User: This site on the Ras-associating domain of human Rap guanine nucleotide exchange factor 2 mixes greasy and charged side chains on exposed strands. How can a helical minibinder cover the first kind while satisfying the second?

Target: PDQVLRVFKADQQSRYIMISKDTTAKEVVIQAIREFAVTATPDQYSLCEVSVTPEGVIKQRRLPDQLSKLADRIQLSGRYYLKNNME

Starting binder: MKKKLSIKELKEKIKAKIEEQGVGRDIEKAYKIAYNIMKANGVEDIDEALDIFFEVWMDFKAQQ

Computed backbone of the complex, before any changes:
């Protein structure tokens, strides 16, 4: 069954992207660009995973384009950002 | 009987402390400062904490 991933932009707007087991990080970027109506090519953006440890340490990780099974990661992460690669 | 800060007051306190500590672009340092302030003011939900922090951090970076 499909699940949803909430994806934020830097200005803190967000959209919900439907994902399945095989949906890759690159496919999320493509859909997020469409949902936000950003004038850009998908190569300019990455899906960035932001998480916080119980000790209050924030971590940011750019997800590889081919990474899938994103729903399995949700419980270990705080949120996901559509990140401009130049920032 | 401590008064809880409004969200606006909390953001201003976090911003002031981040500026005072000279974190530059070190997001880990900035978040640790924000985390301690938010925890002291009763913000424990991770999603709420990230909303508050990133709104402050977005504004802080825009001033750089």
């Amino acid at each position: 069954p499909d699940q949803v991933l909430r994806v934020f932009k830097a200005d803190q707007q967000s959209r919900y992207i439907m994902i399945s087991k095989d949906t890759t990080a690159k496919e999320v970027v493509i859909q997020a660009i469409r949902e936000f109506a950003v004038t850009a090519t998908p190569d300019q953006y990455s899906l960035c995973e932001v998480s916080v440890t119980p000790e209050g340490v924030i971590k940011q990780r750019r997800l590889p384009d081919q990474l899938s099974k994103l729903a399995d990661r949700i419980q270990l992460s705080g949120r996901y950002y559509l990140k401009n690669n130049m920032e | 009987m401590k008064k809880k800060l409004s969200i606006k007051e909390l953001k201003e306190k976090i911003k002031a402390k981040i500026e005072e500590q000279g974190v530059g672009r070190d997001i880990e340092k900035a978040y640790k400062i924000a985390y301690n302030i938010m925890k002291a003011n009763g913000v424990e939900d991770i999603d709420e904490a990230l909303d508050i922090f990133f709104e402050v951090w977005m504004d802080f970076k825009a001033q750089q």

Model: The starting binder lays Tyr31, Leu50, Phe53 and Phe54 over a hydrophobic patch formed by the target's Val50, Val52 and Ile58, while its Asp47 and Asp51 form salt bridges with target Arg79. All structures and outcomes here are computed, not measured.

User: Suppose the binder has serine in place of Tyr31. Is that an upgrade for binding?

Model: No, the prediction is more of a wash. The tyrosine rests against target Val52, Gly56 and Ile58. Serine still touches Ile58 and hydrogen-bonds to the backbone of Gly56 and Ile58, which may offset losing the ring. The starting design remains the incumbent, the best so far, on which each round builds.

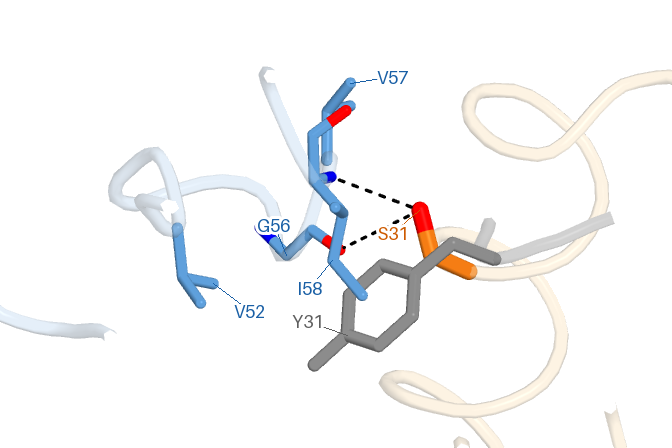
Serine (orange) in place of Tyr31 (gray), with target Val52, Gly56, Val57 and Ile58 in blue. Throughout, dashed lines are the polar contacts of just the one model drawn; the text counts only contacts that most of the models share.

User: What does serine in place of Asp59 do to binding?

Model: It weakens predicted binding. Neither residue keeps steady contact with the target, so there is no direct explanation, although elsewhere binder Asp47 loses its salt bridge to target Arg79.

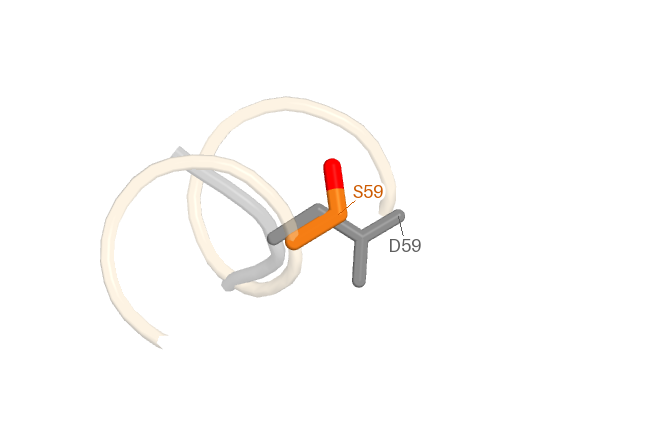
Serine in place of Asp59, with no target residue near enough to draw.

User: With tyrosine in place of Leu50, isoleucine in place of Asp51 and threonine in place of Tyr35, do we lose affinity?

Model: Yes, predicted affinity falls sharply. The old residues supply, respectively, packing against target Val52, a salt bridge to Arg79 and a hydrogen bond to Pro54's backbone. The variant cannot be placed reliably, and no single change can be blamed.

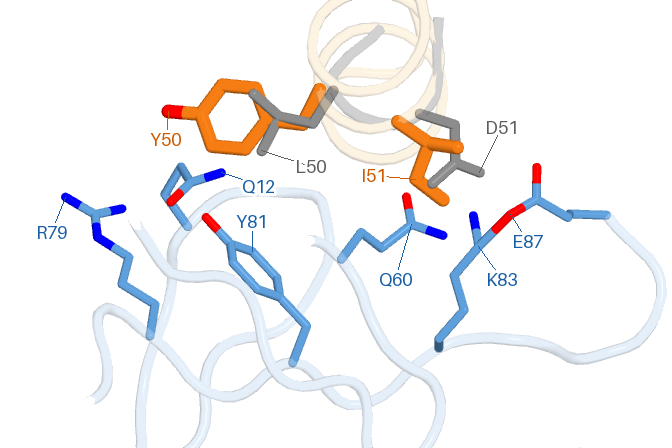
Tyrosine in place of Leu50 and isoleucine in place of Asp51, old binder overlaid on the new pose, near target Gln12, Arg79 and Tyr81.

User: With just glutamate in place of Asp51, does the binder bind more or less avidly?

Model: Far less avidly, the prediction suggests. Glutamate keeps the charge that pairs with target Arg79, yet no trustworthy pose emerges. Perhaps that salt bridge depends on aspartate's shorter reach.

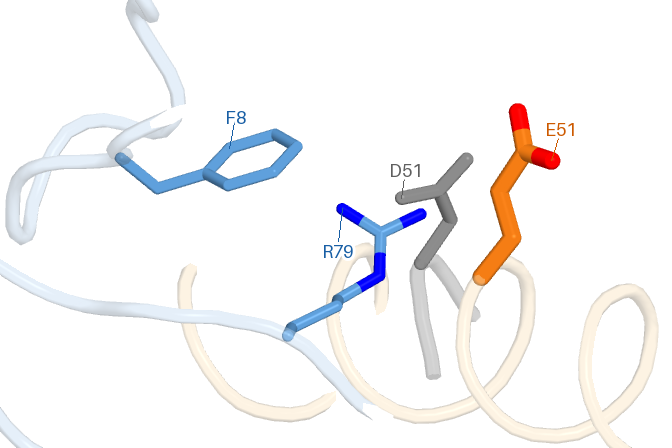
Glutamate in place of Asp51, near target Phe8 and Arg79.

User: Characterise the outcome of tyrosine in place of Ile27, asparagine in place of Tyr31, serine in place of Glu55 and lysine in place of Met58.

Model: Severely impaired binding, as modelled. In the incumbent, Tyr31 covers the hydrophobic patch, Met58 meets target Asp11, and the other two only graze the target. The new arrangement is too uncertain to reveal a cause.

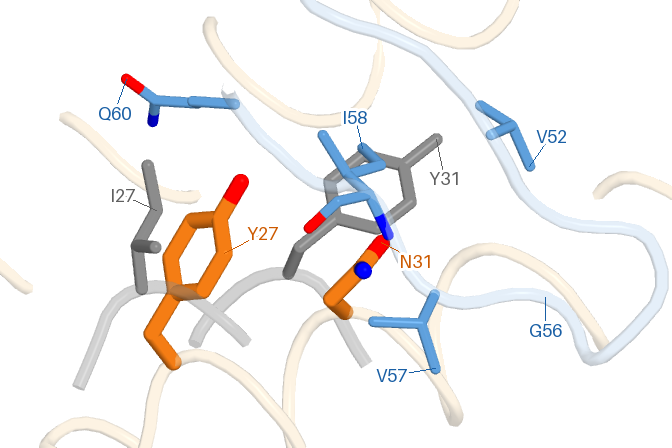
Asparagine in place of Tyr31 and tyrosine in place of Ile27, near target Val52, Ile58 and Gln60.

User: Does it hurt to put tyrosine in place of Ile27, tryptophan in place of Tyr31, glutamine in place of Asp47 and arginine in place of Phe53?

Model: Yes, it badly hurts predicted binding, leaving no dependable pose. Binder Phe53 lies against target Ile58, where a charge would plausibly be unwelcome, but the other changes may contribute.

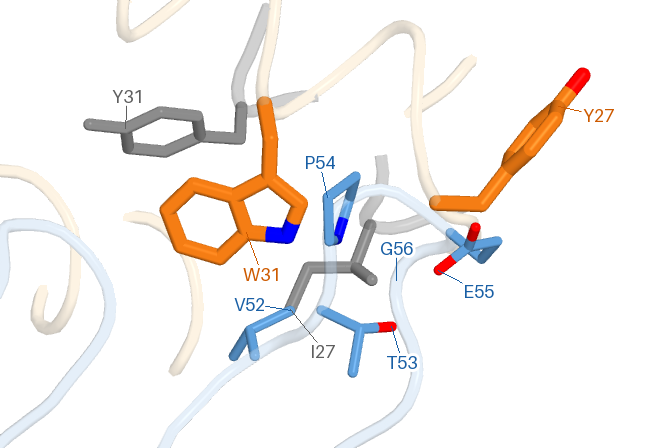
Tryptophan in place of Tyr31 and tyrosine in place of Ile27, old binder overlaid, near target Val52 through Gly56.

User: Would glutamine in place of Leu50 be an upgrade?

Model: No, a large predicted downgrade. Leucine nestles against target Val52, Gly78 and Arg79, whereas the glutamine variant finds no convincing fit. A polar amide probably suits this greasy spot poorly.

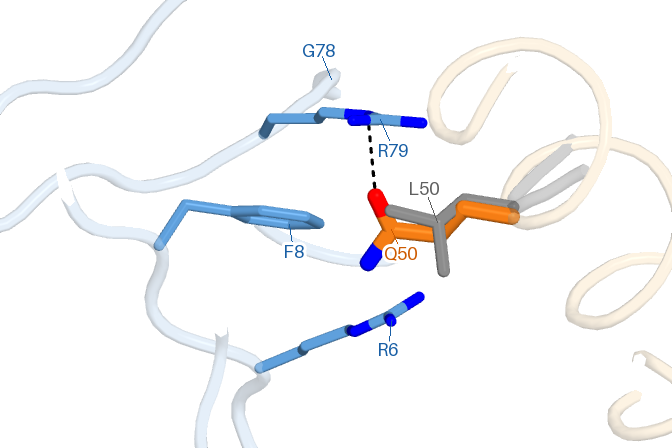
Glutamine in place of Leu50, old binder overlaid, near target Phe8, Gly78 and Arg79.

User: What does phenylalanine in place of Leu50 do?

Model: It probably weakens modelled binding. The ring newly reaches target Val50, Ser51 and Ile58, but the binder shifts and its Tyr31 leaves target Val52 and Gly56. Size may matter here as well as hydrophobicity.

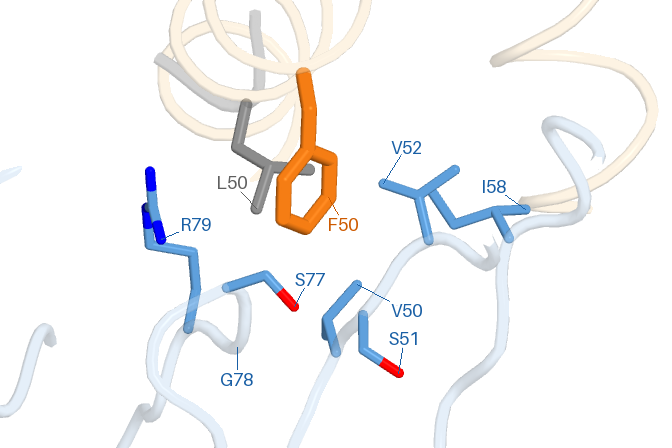
Phenylalanine in place of Leu50, near target Val50, Val52, Ile58 and Arg79.

User: If we put glutamine in place of Glu9, arginine in place of Lys32 and glutamine in place of Asp47, do we lose affinity?

Model: No, predicted affinity is kept. In a shifted pose, binder Gln47 trades the salt bridge for hydrogen bonds to target Ser77 and Arg79. Arginine drops lysine's hydrogen bond to the backbone of target Glu55, and binder position 9 stays out of the interface. Gains and losses may cancel, and the starting design remains the incumbent.

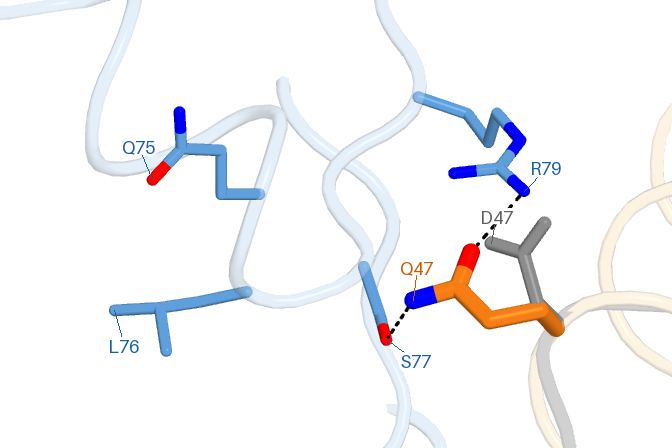
Glutamine in place of Asp47, old binder overlaid, near target Ser77 and Arg79.

User: After glutamine in place of Asp47, asparagine in place of Phe54 and lysine in place of Met58, is binding more or less avid?

Model: Much less avid, by prediction, with no reliable placement. Binder Phe54 spans target Gln12, Val50, Ile58 and Tyr81, which a small amide could hardly do, though this round does not isolate that change.

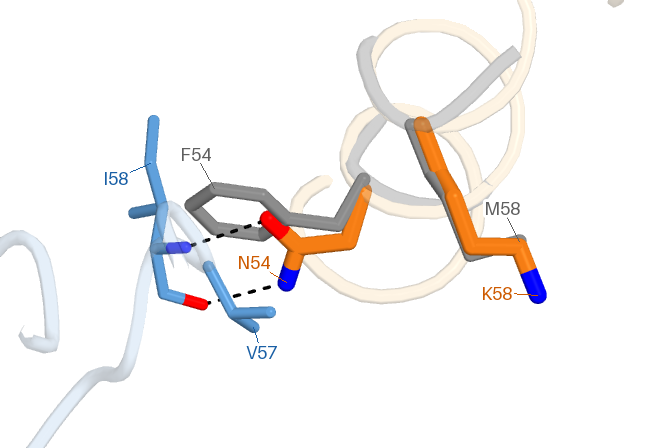
Asparagine in place of Phe54 and lysine in place of Met58, old binder overlaid, near target Val57 and Ile58.

User: Characterise the outcome of threonine in place of Ile27, isoleucine in place of Tyr31, asparagine in place of Tyr35 and glutamine in place of Asp47.

Model: Greatly impaired binding is predicted. Both tyrosines lie around target Gly56, so removing them together may strip that edge of support. The variant's own contacts are unresolved.

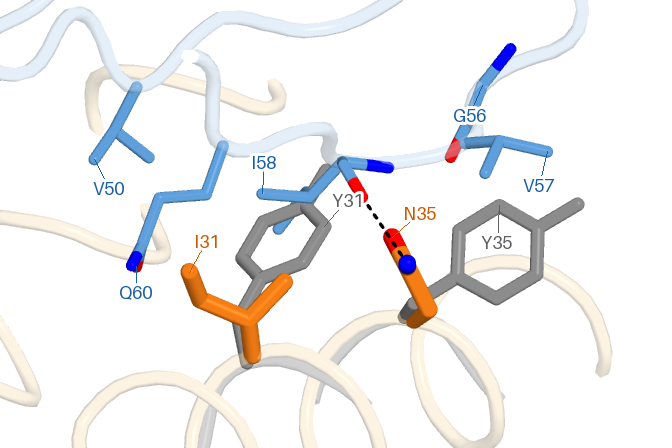
Asparagine in place of Tyr35 and isoleucine in place of Tyr31, old binder overlaid, near target Gly56, Val57 and Ile58.

User: Does binding suffer with serine in place of Ala30, glutamine in place of Asp47 and leucine in place of Lys61?

Model: No, predicted binding improves. Leucine leans on target Tyr81, where lysine has no steady contact, and glutamine again hydrogen-bonds to target Ser77 and Arg79. Binder position 30 stays off the target. The pose shifts, bringing binder Ile27 onto target Val50 and Ile58, and binder Phe54 onto target Phe8. Covering Tyr81's ring is a plausible benefit, but the credit belongs to the set, which becomes the incumbent.

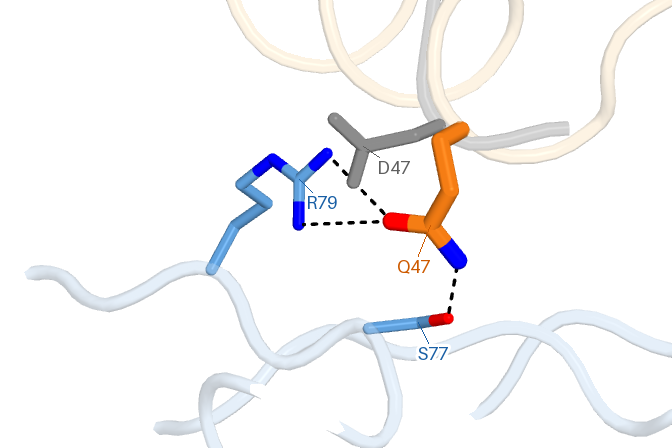
Glutamine in place of Asp47, old binder overlaid, beside target Ser77 and Arg79.

User: Suppose we add leucine in place of Ile27, lysine in place of Glu28, leucine in place of Ile46 and serine in place of Asp59. Is that an upgrade?

Model: Yes, a slight predicted upgrade, and all four carry forward. Binder Leu27 exchanges target Val50 for Lys59 while keeping Ile58 and Gln60. Binder Leu46 extends beyond target Val52 to Pro54 and Gly56, and binder position 28 still only brushes the target. Serine rests against target Gln12, to which the aspartate hydrogen-bonds. That change is harmful alone in the starting design, so either the new pose tolerates it or its companions compensate.

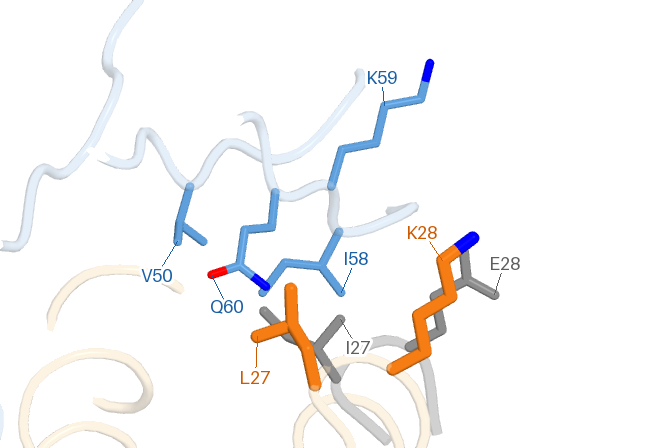
Leucine in place of Ile27 and lysine in place of Glu28, near target Val50, Ile58, Lys59 and Gln60.

User: What does tyrosine in place of the binder's Glu55 do?

Model: It strengthens predicted binding and joins the incumbent. The backbone hydrogen bond to target Gln12 persists, while packing moves from target Phe8 to Gln12. A neutral ring may suit this surface better than a carboxylate, which is costly to pull from water.

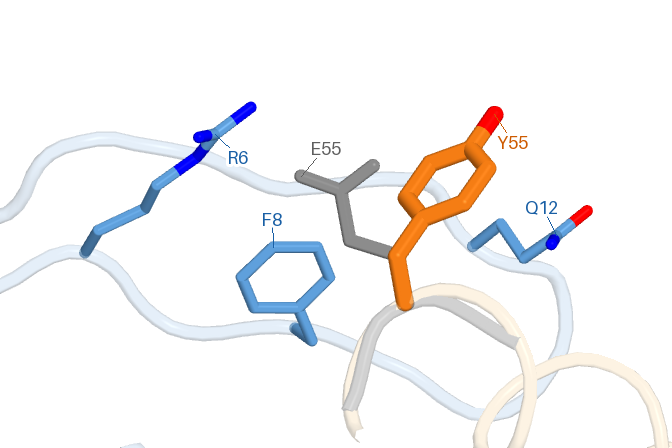
Tyrosine in place of Glu55, near target Arg6, Phe8 and Gln12.

User: With valine in place of Ile18, do we lose affinity?

Model: Yes, computed affinity falls. Neither residue steadily touches the target, yet binder Trp57 loses target Tyr81 and binder Ser59 loses target Gln12. The smaller side chain might disturb the binder's internal packing.

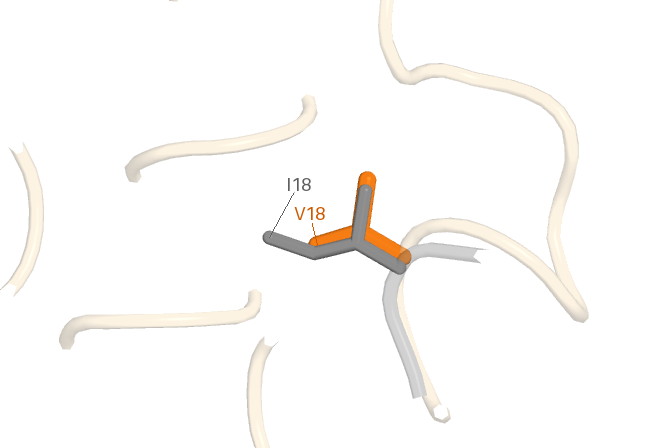
Valine in place of Ile18, with no target residue near enough to draw.

User: Is binding more or less avid with methionine in place of Tyr31, glutamate in place of Gln47, aspartate in place of Leu50 and phenylalanine in place of Trp57?

Model: Less avid, it seems from the prediction. Glutamate loses glutamine's hydrogen bonds to target Arg79, and aspartate keeps only target Val52 among leucine's partners, setting a charge against a hydrophobic side chain. Methionine adds target Gly56 and phenylalanine adds Val50, Ile58 and Gln60 in the shifted pose, apparently without making up the difference.

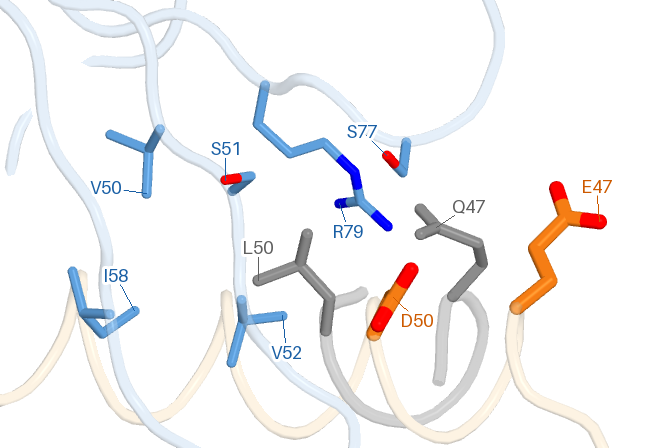
Aspartate in place of Leu50 and glutamate in place of Gln47, near target Val52, Ser77 and Arg79.

User: Which design is best overall?

Model: The incumbent, carrying Leu27, Lys28, Ser30, Leu46, Gln47, Tyr55, Ser59 and Leu61, is predicted to bind far better than the start.

Its sequence: MKKKLSIKELKEKIKAKIEEQGVGRDLKKSYKIAYNIMKANGVEDLQEALDIFFYVWMSFLAQQ

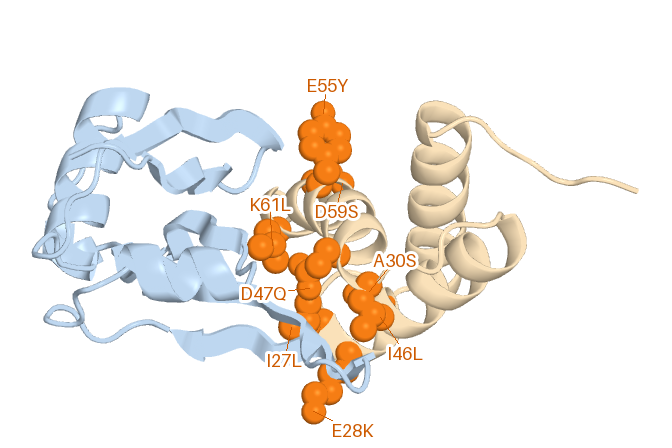
The final complex, target pale blue and binder pale orange, with side chains that differ from the start as orange spheres.

User: What does this target want from a binder?

Model: The predictions favor a hydrophobic centre, with binder Leu27, Leu46, Leu50, Phe53 and Phe54 over target Val50, Val52 and Ile58, extended by binder Trp57, Met58 and Leu61 around target Tyr81. At the polar rim, they favor the binder's short Asp51 and hydrogen-bonding Gln47 beside target Arg79, and its Tyr55 against target Gln12. Binder position 31 tolerates serine, at least in the starting design.

They argue against polar residues, and probably bulkier ones, at binder position 50, a longer acid at 51, and trimming Ile18 even though it lies outside the interface. Polar replacements for Phe53 or Phe54 also look risky, although that evidence comes only from combined changes.